# Mutating a minibinder against a Cobetia DUF7716 protein

The target is a DUF7716 domain-containing protein from Cobetia.

Target sequence: MSIKTYRLIDVLKGTEGLGEDDALYLPPGPWEKETTSLTWDVDDVDPDADPEAAKQLGMKYVIMIQDLDDIAKNLESQIENPSDDDYISAFIFYMENDAFIYNGS

Starting binder: MSPEEYVARVLSPEPESEDEADRVVFEIKQNQPAWRLVVARMRESGVKRFRRRDRMAAIREVAAEYEARRRAA

Folding the sequences together gives this model.
Amino acid sequence: MSIKTYRLIDVLKGTEGLGEDDALYLPPGPWEKETTSLTWDVDDVDPDADPEAAKQLGMKYVIMIQDLDDIAKNLESQIENPSDDDYISAFIFYMENDAFIYNGS
Amino acid sequence: MSPEEYVARVLSPEPESEDEADRVVFEIKQNQPAWRLVVARMRESGVKRFRRRDRMAAIREVAAEYEARRRAA
């Protein structure tokens, strides 16, 4: 049995091609770009359950991939070539505020 | 404009595809008070995973309540 994981930064930057019902799972924070992450189709588990892979890795549900796509899309509309740190900051801001990060204008 | 009015305006006309629904959600997220209202509604209903159907249900509920109040005024 192999459980495929990704660096958090790769998921934040590469949401294309992930399933529309996929969710992100992470270990306890604080979260950094090299944090190990898991993506999993939420339709493969009961509504209140985490997938067994997440339980084995000590990870919990964080956010739907569709929301990560929106975070990235919003960030990219504000900053032409966002850095890895920009993606992490936008993600953390969203998780803390239920809102997109802003650069001002 | 109130957060409730913003949600109602963005939802009108009703999306006819998943792509249109996703654009509605993205547009509401541009307005922090509006999106926080929708998120609060989902959390109050016990929703843990904010799937498209859950987001759209909450958005429709907020919009319907706004329209009902507006018509009653």

Every structure here is computed, as is every verdict on whether a mutation strengthens, weakens or maintains binding; nothing is measured.

## Round 1: Arg49→Lys

Q: What does Arg49→Lys do in the binder's loop?

A: Predicted affinity rises, so this becomes the parent, the best design so far. Lysine keeps arginine's contact with target Tyr61 and its hydrogen bond to the Ala49 backbone. It gives up the Asp50 salt bridge and Met64 contact but reaches Val42. The slimmer side chain may fit better while staying positive.

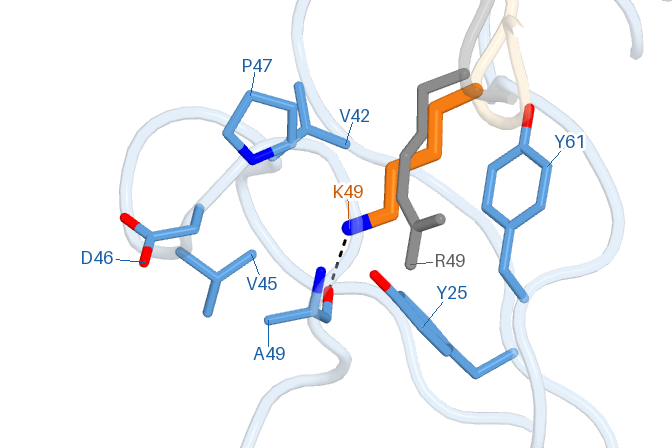
Arg49→Lys near target Val42, Ala49 and Tyr61, with the old side chain gray, the new orange and target residues blue. Dashes in these pictures mark polar contacts in a single prediction; the description keeps to bonds found in a majority of the models.

## Round 2: Lys48→Glu and Phe50→Leu

Q: How do the loop mutations Lys48→Glu and Phe50→Leu fare together?

A: Predicted affinity falls sharply. Position 48 loses its faint contact with target Asp48, and position 50 loses its backbone hydrogen bond to target Tyr61. Charge repulsion or a shifted loop could be responsible; the pairing hides which.

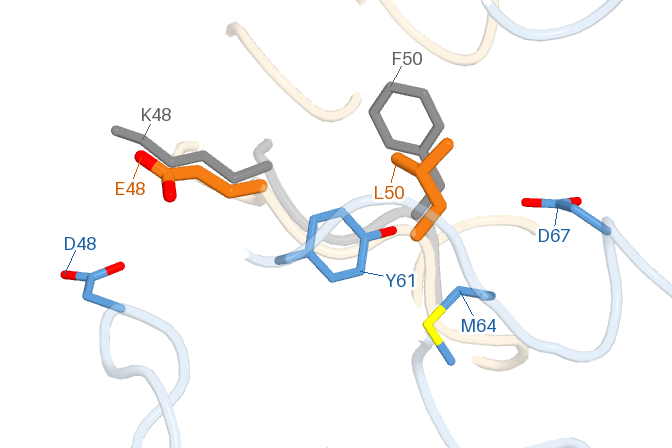
Lys48→Glu and Phe50→Leu with target Asp48, Tyr61 and Met64.

## Round 3: Lys48→Arg

Q: What about Lys48→Arg at the same loop site?

A: Predicted affinity holds about steady, and the parent stays. Lysine only grazes the target, whereas arginine hydrogen-bonds to its Asp48 backbone and forms a salt bridge with Asp50. Such bonds may gain little where water competes for them.

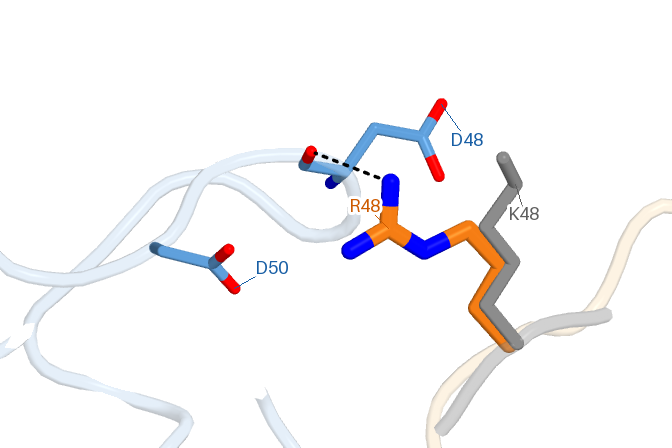
Lys48→Arg with target Asp48 and Asp50.

## Round 4: Lys48→His

Q: And Lys48→His?

A: Here predicted affinity falls. Both residues merely brush target Asp48 and Tyr61, so contacts do not explain it. Histidine is mostly neutral, and positive charge may help near this acidic target loop.

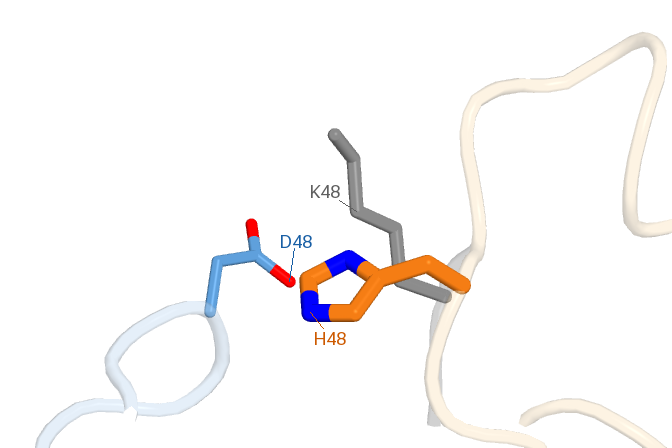
Lys48→His beside target Asp48.

## Round 5: Arg43→Tyr

Q: What follows from Arg43→Tyr in the binder's helix 3?

A: A fall in predicted affinity. Arginine forms a salt bridge with target Asp98, while tyrosine finds no lasting partner. The lost charge pairing is the likely cost.

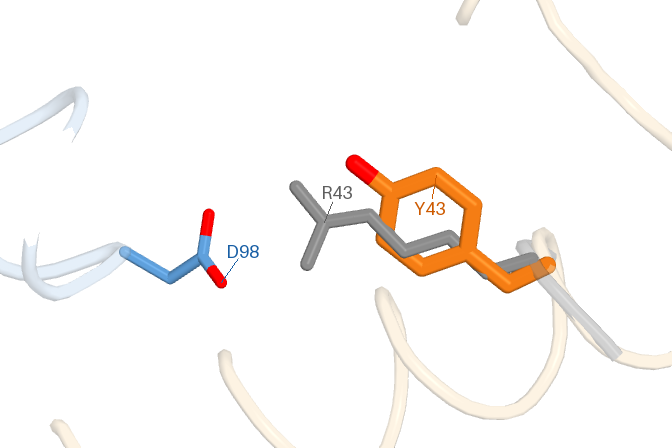
Arg43→Tyr near target Asp98.

## Round 6: Arg51→Ser

Q: How does the loop respond to Arg51→Ser?

A: Predicted affinity falls. Arginine lies against target Val42 and pairs with Asp43; serine only skims Met64. Although binder Lys49 gains a hydrogen bond to target Tyr25, serine seems to lack the reach and charge this site uses.

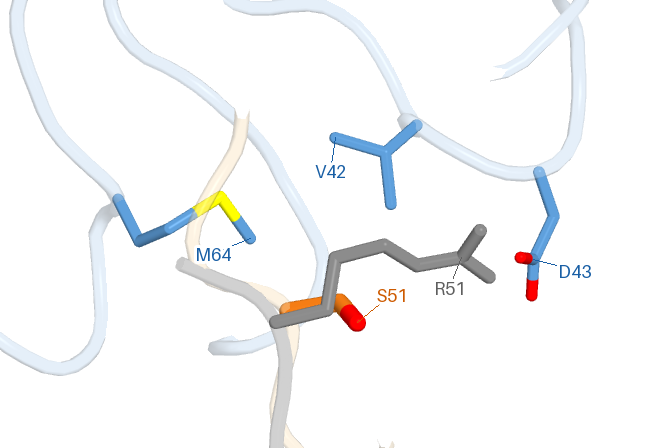
Arg51→Ser with target Val42, Asp43 and Met64.

## Round 7: Lys29→Arg

Q: What does Lys29→Arg do in helix 2?

A: It brings a steep fall in predicted affinity. Arginine retains lysine's salt bridges to target Asp67 and Asp70 and its contact with Phe100, even adding a hydrogen bond to Tyr94. The contacts do not account for the loss; perhaps the broader tip fits poorly.

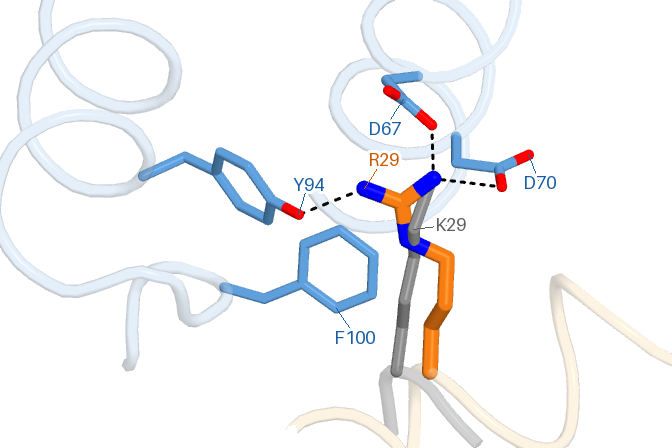
Lys29→Arg among target Asp67, Asp70, Tyr94 and Phe100.

## Round 8: Phe26→Leu

Q: What happens with Phe26→Leu, a turn earlier in that helix?

A: Predicted affinity falls. Phenylalanine spreads across target Asp70, Lys73, Asn74 and Phe100, but leucine no longer reaches Lys73 or Asn74. The ring's broad face probably covers this patch better.

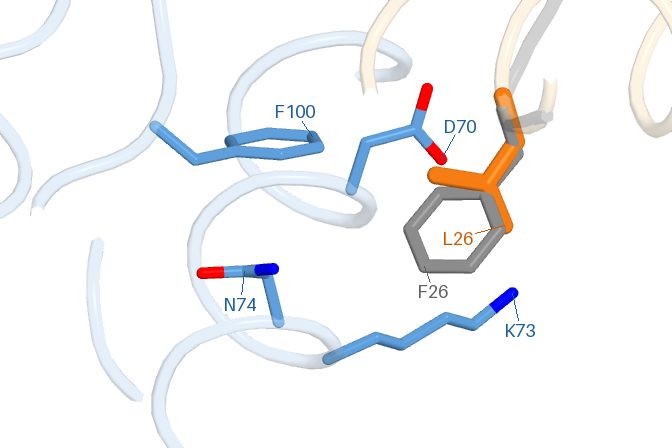
Phe26→Leu with target Asp70, Lys73, Asn74 and Phe100.

## Round 9: Glu18→Lys and Val39→Ile

Q: What comes of Glu18→Lys in helix 2 with Val39→Ile in helix 3?

A: Predicted affinity rises, and both enter the parent. Glu18 sits near the like-charged target Glu20, whereas lysine forms a salt bridge with it. Isoleucine rests against target Asp98, which valine hardly reaches, and binder Arg36 replaces Arg43 as that aspartate's salt-bridge partner. Relieved repulsion and closer packing are both plausible, but neither mutation is tested alone.

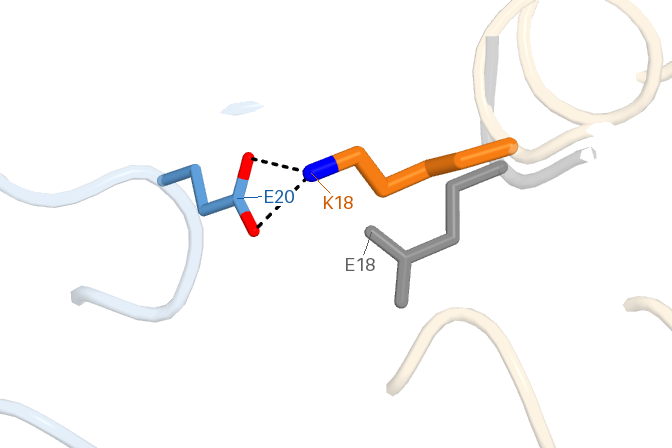
Glu18→Lys beside target Glu20.

## Round 10: Arg55→His

Q: How does Arg55→His in helix 4 compare with the parent?

A: Predicted affinity falls a long way. The salt bridge to target Asp67 dwindles to a faint touch, and binder Trp35 and Arg36 lose their packing against target Asp98. Histidine is probably too short and too weakly charged.

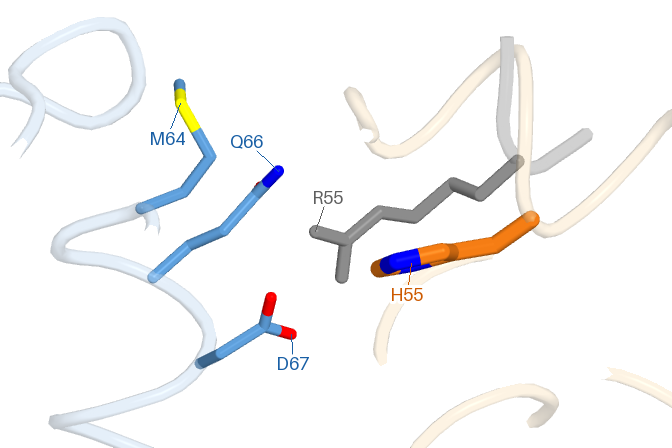
Arg55→His with target Met64, Gln66 and Asp67.

## Round 11: Arg36→Glu and Lys49→Glu

Q: What if Arg36→Glu in helix 3 accompanies Lys49→Glu in the loop?

A: The fall in predicted affinity is large. Position 36 loses its salt bridge to target Asp98 and its hydrogen bond to the Asn97 backbone. Position 49 stays against target Tyr61 but lets go of Val42 and Ala49. Both put negative charge near an acidic surface, though their shares cannot be separated.

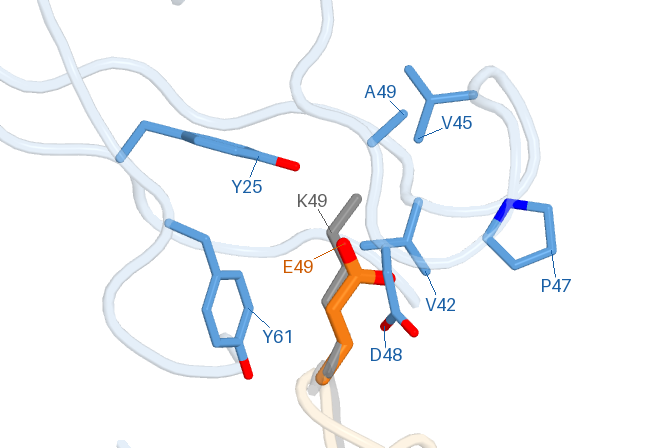
Lys49→Glu with target Val42, Ala49 and Tyr61.

## Round 12: Ile39→Thr and Arg55→Tyr

Q: Where do Ile39→Thr and Arg55→Tyr, in helices 3 and 4, lead?

A: To a sharp fall in predicted affinity. Threonine scarcely reaches target Asp98, and binder Arg36 loses its salt bridge there. Tyrosine touches and hydrogen-bonds to target Asp67 but cannot form arginine's salt bridge. Round 10 suggests that charge matters, though either mutation may contribute.

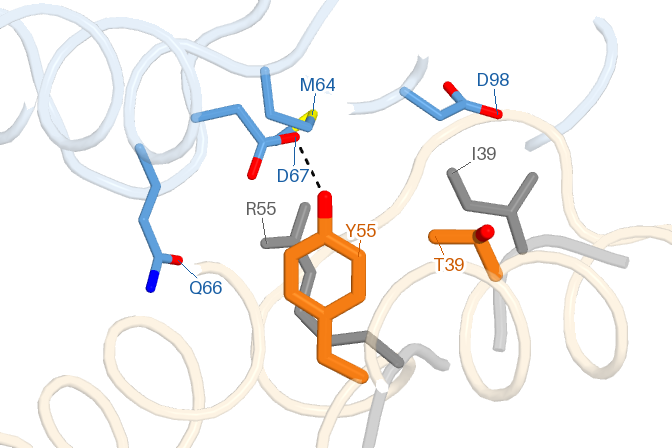
Ile39→Thr and Arg55→Tyr with target Gln66, Asp67 and Asp98.

## Round 13: Gly46→Tyr

Q: What is the effect of Gly46→Tyr in the loop?

A: Predicted affinity falls. Glycine lightly touches target Asp48, tyrosine makes no stable contact, and binder Arg52 loses its salt bridge to target Asp21. The loop may need a backbone shape that glycine adopts more easily.

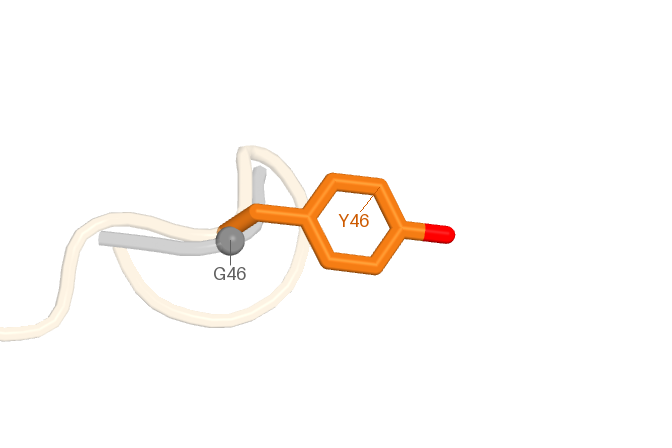
Gly46→Tyr, with no target residue close enough to be drawn.

## Round 14: Arg53→Glu

Q: How does helix 4 take Arg53→Glu?

A: Predicted affinity falls again. In this parent, arginine forms a salt bridge with target Asp43. Glutamate makes no persistent contact and is presumably repelled.

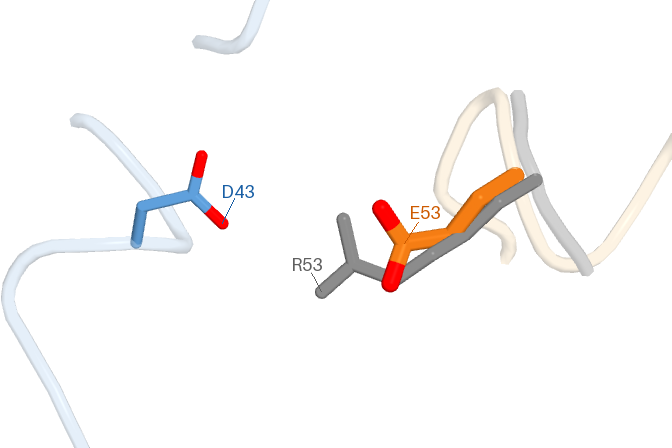
Arg53→Glu near target Asp43.

## Round 15: Lys29→Met

Q: Back in helix 2, what does Lys29→Met do?

A: Predicted affinity falls steeply. Methionine nestles against target Asp70, Tyr94 and Phe100, but the salt bridges to Asp67 and Asp70 vanish. A lysine-like shape without the charge appears insufficient.

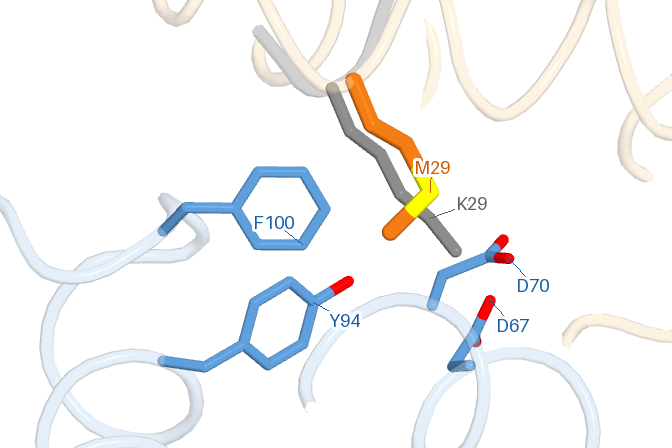
Lys29→Met among target Asp67, Asp70, Tyr94 and Phe100.

## Round 16: Lys29→Tyr

Q: And Lys29→Tyr?

A: Predicted affinity falls far below the parent's. The binder cannot be placed reliably, so its contacts are uncertain. Taken with arginine and methionine, this suggests the site needs both slimness and positive charge.

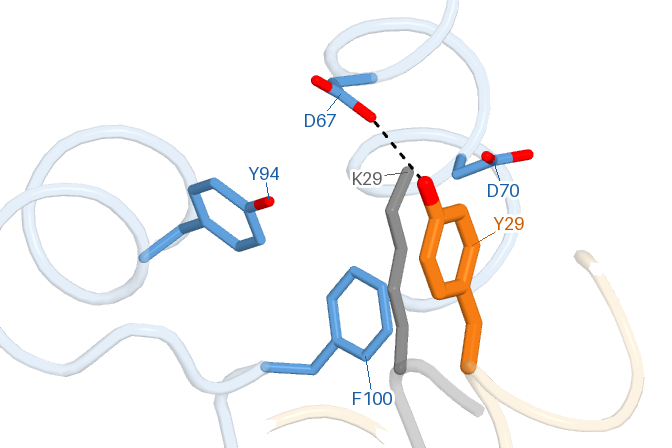
Lys29→Tyr with target Asp67, Asp70, Tyr94 and Phe100.

## Round 17: Phe50→Pro

Q: What does Phe50→Pro bring to the loop?

A: A rise in predicted affinity, and the mutation is kept. Proline cannot donate phenylalanine's backbone hydrogen bond to target Tyr61, but it settles against Met64. Binder Lys48 now bonds to Tyr61 through its backbone, and Lys49 to target Tyr25, while Arg53 loses its bridge to target Asp43. Proline may stiffen the loop in a favorable shape.

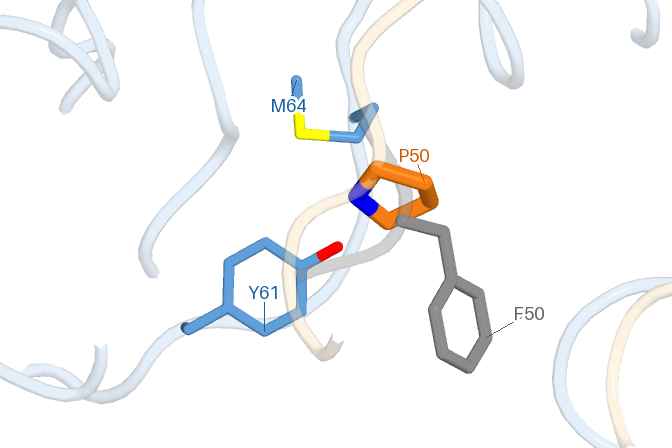
Phe50→Pro with target Tyr61 and Met64.

## What this target wants from a binder

The best design carries Glu18→Lys, Val39→Ile, Arg49→Lys and Phe50→Pro. Its predicted affinity is far above the starting binder's, and its interface is modelled with confidence.

Final binder: MSPEEYVARVLSPEPESKDEADRVVFEIKQNQPAWRLVIARMRESGVKKPRRRDRMAAIREVAAEYEARRRAA

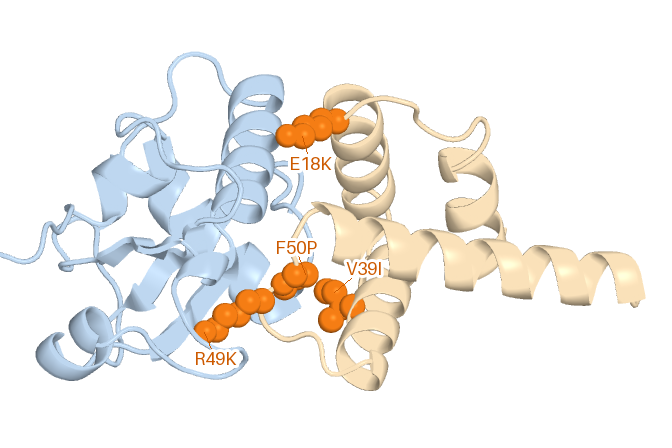
The final complex, with the target pale blue, the binder pale orange and side chains that differ from the start as orange spheres.

The predictions favor positive side chains facing the target's acidic residues. The most demanding sites appear to be binder Lys29, bridging target Asp67 and Asp70, and Arg55, also paired with Asp67. Binder Arg51 meets target Asp43. Binder Lys18 meets target Glu20, and Arg36 and Ile39 meet Asp98, although these positions are only tested in pairs.

Shape counts too. The predictions prefer a broad aromatic ring at binder position 26, against target Phe100 and the neighboring helix. In the binder's loop they favor glycine at 46, lysine or arginine at 48, lysine at 49 and proline at 50, the last two meeting target Val42, Tyr61 and Met64.

They disfavor acidic residues near the target's carboxylates, neutral substitutes for salt-bridging side chains, and bulkier residues at 29 or 46. Extra contacts alone are a poor guide: arginine adds them at both 48 and 29, yet predicted affinity holds at the first and falls sharply at the second.